Biochemist: The target is a DUF4377 domain-containing protein from Bacteroidota, possibly just one domain of it.

Target sequence: MRKYLFSALLLALVAVVSCNKDKNLVKATVVDTGDLASGGCGYLLKLEGEDKPVRPSNLPTAYMHEGFKVKVKFDRDGGGEVCSIYPKYDFIEIIQLTIIKPDLD

Starting binder: QYFIIYRRIRSRRFRRRIRRALRRIRRLRRRSRSRRRRRFLEYLEEQILRGDITEEEIEEIEYIIDEL

Computed backbone of the complex, before any changes:
Amino acid sequence: MRKYLFSALLLALVAVVSCNKDKNLVKATVVDTGDLASGGCGYLLKLEGEDKPVRPSNLPTAYMHEGFKVKVKFDRDGGGEVCSIYPKYDFIEIIQLTIIKPDLD
Amino acid sequence: QYFIIYRRIRSRRFRRRIRRALRRIRRLRRRSRSRRRRRFLEYLEEQILRGDITEEEIEEIEYIIDEL
């Protein structure tokens, strides 16, 4: 009986976390600046409410299209890179996505 | 030309997985009332139809359409 109590508790915790994640997502737009190998800055996310775009290190291929609207959650402890194509954004912060969903509304 | 592409995938199970995903995307697209939703689904369909989709990429697409 105790073994099933632990499993039930863990399932309940996972369910609660899952329900709350969607409320804290940040809206963004995918920007295609060209491949890094060709001198571009890669795929960037223009986050709603921020002037400088960021580059996700783990953007899934399904979202690699200019103009896609997404909702994201991410960690910001990554570094950044200089990107010469965007002198206005000469330092591009790199982020790690934890959640990404299409924003189809 | 179709046969050549699918021979490179090598797996009957993988080809069946691709066809199921295409049917789901087309169904979702027909029922979509939003231009933004239709364009996104059109893009997903286009990715699959290019014929060089990987197993990892089809898994990503399946994950996305399961939430739609």
């Amino acid at each position: 009986m105790r073994k099933y109590l632990f499993s039930a508790l863990l399932l309940a915790l996972v369910a609660v976390v899952s329900c709350n994640k969607d409320k804290n997502l940040v809206k963004a737009t995918v920007v295609d600046t060209g491949d890094l190998a060709s001198g571009g800055c890669g795929y960037l996310l223009k986050l709603e409410g921020e002037d400088k775009p960021v580059r996700p290190s783990n953007l899934p291929t399904a979202y690699m299209h200019e103009g896609f609207k997404v909702k994201v959650k991410f960690d910001r402890d990554g570094g950044g890179e200089v990107c010469s194509i965007y002198p206005k954004y000469d330092f591009i912060e790199i982020i790690q996505l934890t959640i990404i969903k299409p924003d189809l509304d | 030309q179709y046969f050549i592409i699918y021979r490179r995938i090598r797996s009957r199970r993988f080809r069946r997985r691709i066809r199921r995903a295409l049917r789901r995307i087309r169904r979702l697209r027909r029922r979509s009332r939003s231009r933004r939703r239709r364009r996104f689904l059109e893009y997903l369909e286009e990715q699959i139809l290019r014929g060089d989709i990987t197993e990892e990429e089809i898994e990503e697409i399946e994950y996305i359409i399961d939430e739609l």

Structural biologist: All structures and binding effects here are inferred by computation, not observed in experiments.

Biochemist: What does Q47E do, in the binder's second helix?

Structural biologist: Q47 only grazes target T61 and A62. The mutant scores far below the starting design and has no reliable predicted placement. Since the shape hardly changes, negative charge is probably unwelcome here.

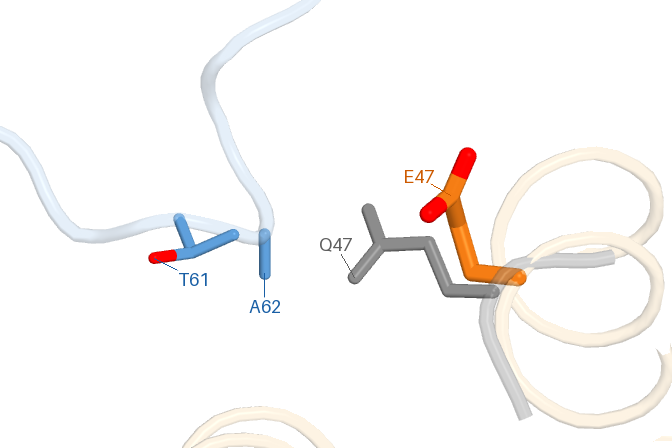
Q47E near target T61 and A62, with the old side chain gray, the new one orange and target residues blue. Throughout, dashed lines are the polar contacts of just the one model drawn; a bond that most other predictions lack is treated as absent in the text.

Biochemist: And Y43I/Q47E/I53V/E60Y?

Structural biologist: Binder Y43 lies against target A62, H65 and F68 and hydrogen-bonds to the M64 backbone. Q47 skims the surface, loop residue I53 has no lasting contact, and E60, in helix 3, meets target P60. This also scores far below the start, with its position uncertain. Q47E alone does as much, so we learn little about the others.

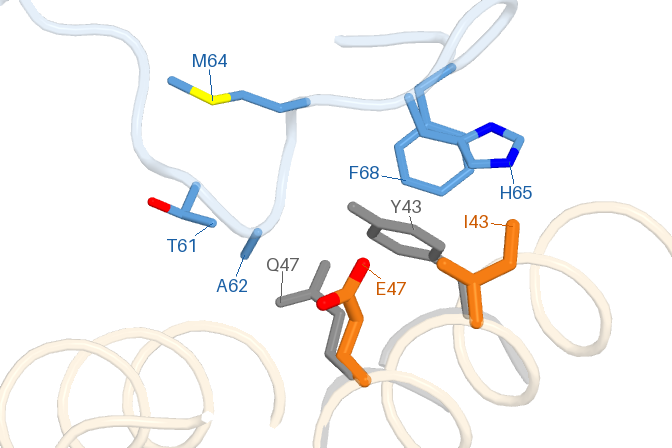
Y43I and Q47E overlaid on the earlier pose, with target T61, A62, M64, H65 and F68.

Biochemist: What about F40M?

Structural biologist: Binder F40, in helix 2, nestles among target Y63, F68, P102 and L104. The mutant scores below the start. Methionine reaches target K69 but loses Y63, and binder Y43 gives up its backbone hydrogen bond. Despite new contacts from helix 3, a flexible chain seems to fill this hydrophobic patch less well than a flat ring.

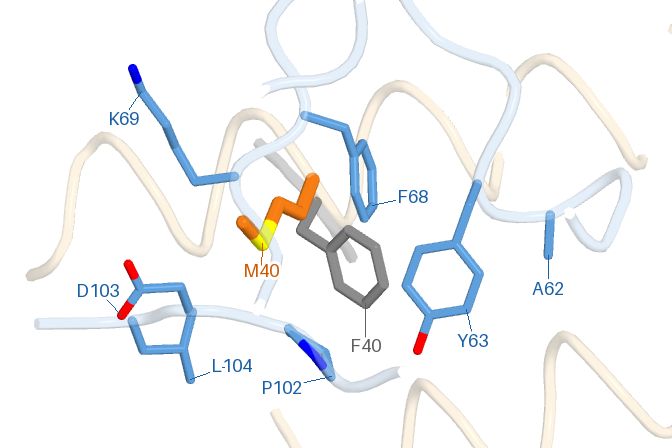
F40M with target Y63, F68, K69, P102 and L104.

Biochemist: How does T54S compare?

Structural biologist: T54 sits in a binder loop, without persistent target contact. The mutant scores about level with the start and is not kept. Serine makes no lasting contact either, so the missing methyl apparently matters little.

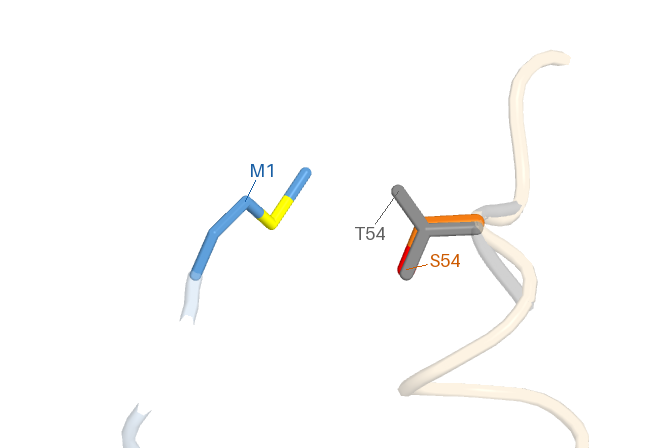
T54S with target M1, the old binder overlaid on the new pose.

Biochemist: And S32A?

Structural biologist: S32 is another binder loop residue with no regular partner on the target. This one scores above the start and becomes the running best. Alanine stays off the interface too, so contacts don't explain the gain.

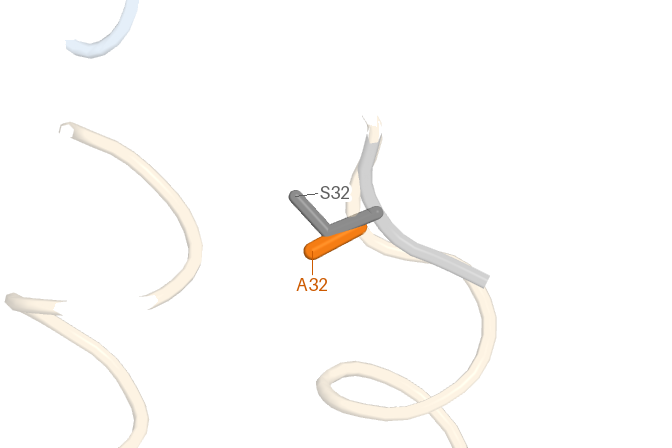
S32A, with no target residue near enough to draw.

Biochemist: With S32A in place, what does Y43H do?

Structural biologist: Binder Y43 now hydrogen-bonds to the backbone of target T61 and M64, while resting on A62, H65 and F68. The mutant scores far above the running best and replaces it. Histidine keeps those three packing partners and bonds to the T61 and A62 backbone, while binder Q47 gains a hydrogen bond and packing with T61. The smaller polar ring may let helix 2 settle more snugly against this short target helix.

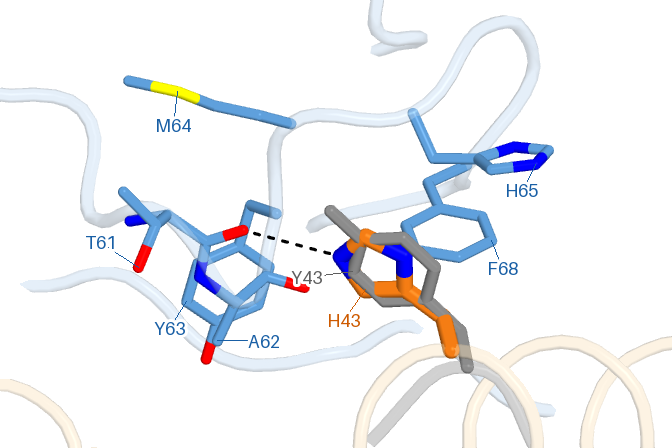
Y43H with target T61, A62, M64, H65 and F68.

Biochemist: How does F40M/E60N/Y63E/L68Q fare?

Structural biologist: Binder F40 fills its hydrophobic patch, E60 meets target P60, and the terminal L68 leans on target L104. The binder's own Y63, in helix 3, has no stable contact. The combination scores far below the running best. M40 again misses target Y63, N60 and Q68 only brush their partners, and binder E57 stops packing against target T61. Thinner packing at several sites probably adds up.

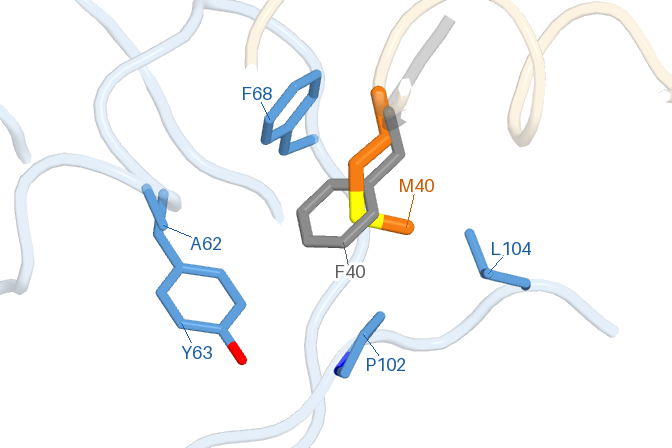
F40M with target A62, Y63, F68, P102 and L104.

Biochemist: What happens when R39E reverses a charge?

Structural biologist: Binder R39, in helix 2, makes only glancing contact with target F68. The score is essentially unchanged, and arginine stays. Glutamate is just as peripheral, which may be why charge matters so little.

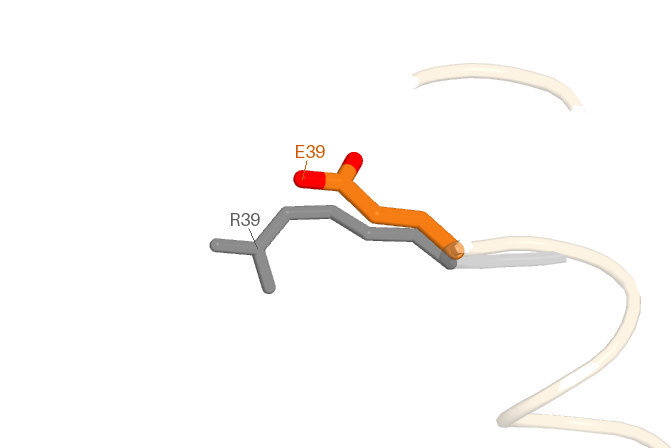
R39E, with no target residue within drawing range.

Biochemist: And I5A?

Structural biologist: I5 is in the binder's first helix and doesn't consistently meet the target. The mutant roughly ties with the running best and is set aside. Alanine adds no contact, and the lost bulk seems dispensable.

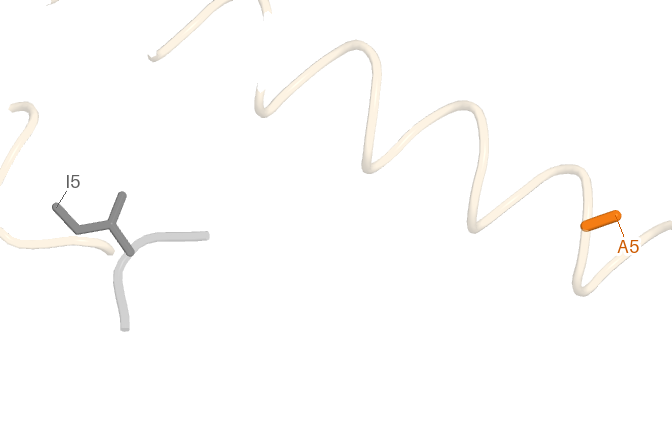
I5A, the old binder overlaid on the new pose, with no target residue close enough to show.

Biochemist: What about R36K/H43E/E57S/E60D?

Structural biologist: Binder R36, in helix 2, lies along target K69 and L104 and hydrogen-bonds to the D103 backbone. H43 bonds to the target's T61 and A62 backbone, E57 in helix 3 bonds to T61, and E60 touches P60. The mutant scores far below the running best, with no dependable binding arrangement. Glutamate cannot normally donate hydrogen bonds as histidine can, making H43E a suspect, but all four changes disturb contacts.

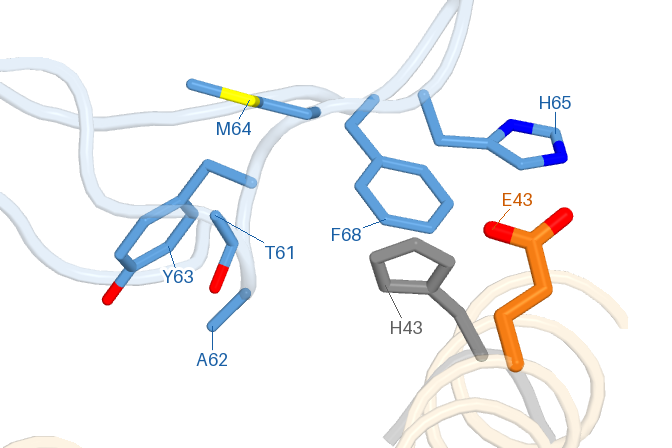
H43E overlaid on the earlier pose, with target T61, A62, H65 and F68.

Biochemist: What does the larger side chain of I64W do?

Structural biologist: Binder I64, in helix 3, tucks against target Y63 and P102. Tryptophan scores far below the running best, and the prediction cannot place the binder with confidence. Its double ring is probably too big for the space.

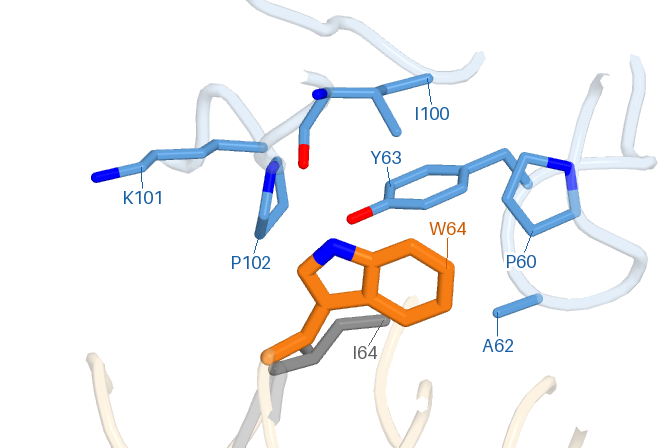
I64W overlaid on the earlier pose, with target P60, A62, Y63 and P102.

Biochemist: And S11N/Q47V/E60V/Y63E?

Structural biologist: Binder S11, in helix 1, and binder Y63 have no sustained target contact. Q47 packs and hydrogen-bonds with target T61, and E60 rests on target P60. This set scores above the running best, and all four mutations carry forward. V47 keeps the T61 packing without the bond, V60 covers P60, and N11 and E63 stay out of contact. Binder R36 adds a bond to the target's D105 backbone, though E57 loses its T61 packing. Valines plausibly suit a threonine methyl and a proline ring, but no single mutation can be credited.

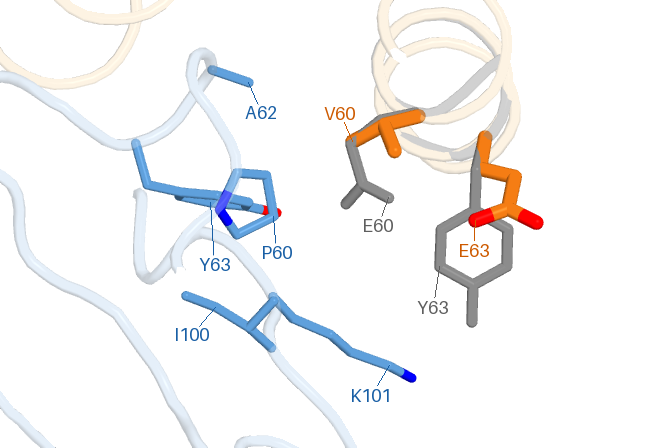
E60V and Y63E with target P60, A62, Y63, I100 and K101.

Biochemist: On that background, what about L68I?

Structural biologist: The binder's terminal L68 now only skims target L104. The mutant scores on a par with the running best, so leucine remains. Isoleucine sits more firmly against L104, but packing at this edge seems to add little.

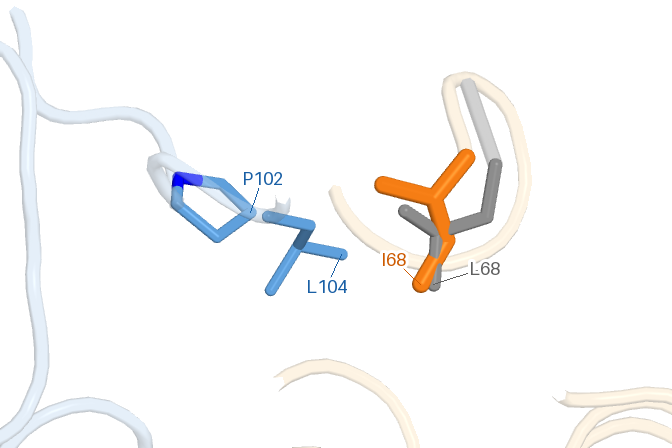
L68I with target P102 and L104.

Biochemist: And F40I?

Structural biologist: Binder F40 still spans target Y63, F68, P102 and L104. Isoleucine scores below the running best. Of those partners it keeps only F68. Binder R36 and R37 both lose target L104, and R36 ends up near the like-charged target K69. A short, branched side chain apparently cannot bridge the patch.

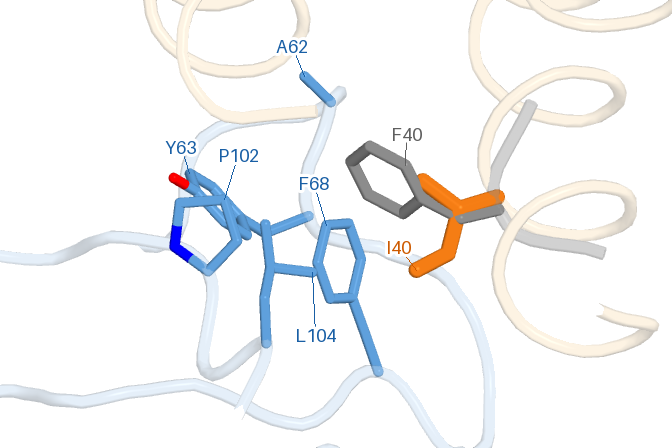
F40I with target A62, Y63, F68, P102 and L104.

Biochemist: How about R37N/R39T/H43Q/L44I, all in helix 2?

Structural biologist: Binder R37 lies against target L104, R39 grazes H65 and F68, H43 makes its backbone bonds and ring contacts, and L44 touches target A62. Together they score far below the running best, leaving the binding position unresolved. Losing the histidine ring may be responsible, although asparagine, threonine and isoleucine also favor helices less than the residues they replace.

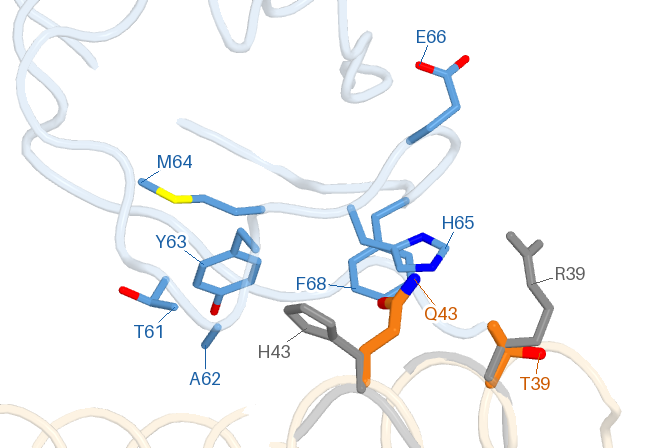
H43Q and R39T overlaid on the earlier pose, with target T61, A62, H65 and F68.

Biochemist: What does R36I/R39H/F40M/I64L give?

Structural biologist: Binder R36 bonds to the backbone of target D103 and D105 and lies along K69 and L104. R39 is peripheral, F40 occupies its patch, and I64 meets target Y63 and P102. The result scores below the running best. I36 cannot make arginine's hydrogen bonds, H39 stays marginal, and M40 holds only target F68 and P102. L64 keeps its partners and adds target A62. The losses at 36 and 40 probably outweigh the extra packing from helix 3.

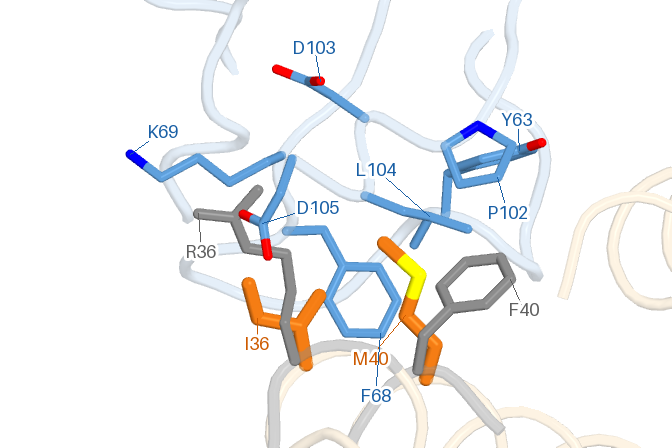
F40M and R36I with target Y63, F68, K69, P102, D103, L104 and D105.

Biochemist: And R37Q/F40H/L44I/L68Y?

Structural biologist: Binder R37 rests on target L104, which L68 just brushes. L44 touches target A62, and F40 has its usual partners. This mutant scores below the running best. Q37 keeps L104, Y68 covers P102 and L104, and I44 nearly leaves A62. H40 bonds to the target's A62 backbone but lets go of P102 and L104, while binder R36 and H43 each lose a backbone bond. A polar ring may suit this greasy patch poorly, though the change isn't isolated.

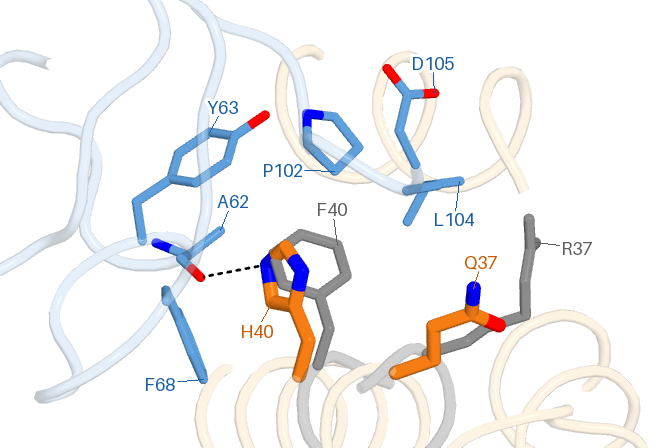
F40H and R37Q with target A62, Y63, F68, P102, L104 and D105.

Biochemist: Which design is best overall?

Structural biologist: The one carrying S11N/S32A/Y43H/Q47V/E60V/Y63E. It scores far above the start, and its interface is predicted with confidence.

Final binder: QYFIIYRRIRNRRFRRRIRRALRRIRRLRRRARSRRRRRFLEHLEEVILRGDITEEEIEVIEEIIDEL

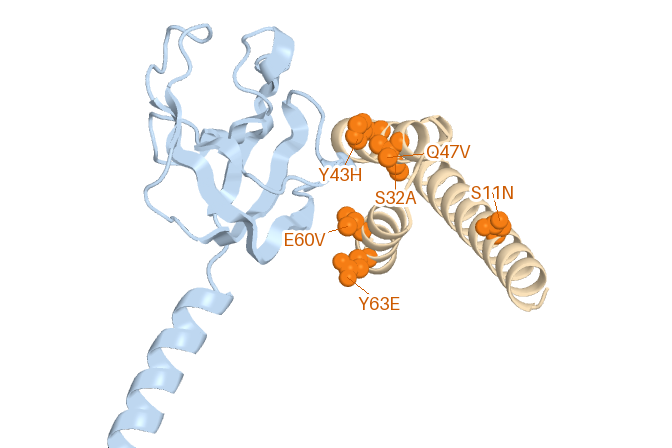
The final complex, with the target pale blue, the binder pale orange and side chains that differ from the start as orange spheres.

Biochemist: So what does this target want from a binder?

Structural biologist: The predictions favor two helices covering a hydrophobic patch, with hydrogen bonds to the target backbone around it. Binder position 40 does best with phenylalanine, whose ring spans target Y63, F68, P102 and L104. Position 43 prefers histidine to tyrosine, bonding to the T61 and A62 backbone. Position 64 suits a medium aliphatic side chain, such as isoleucine, against target Y63 and P102.

Less directly supported are binder R36 reaching the target's D103 and D105 backbone, R37 on L104, L44 on A62, and valines at 47 and 60 against T61 and P60. In the final model, binder E57 also hydrogen-bonds to target T61, and binder E67 forms a salt bridge with target K101.

The predictions argue against glutamate at binder position 47, tryptophan at 64, and methionine or isoleucine at 40. Every mutant that replaces H43 also scores far lower, though each carries other changes. Binder positions 5, 39, 54 and 68 tolerate the single substitutions tried.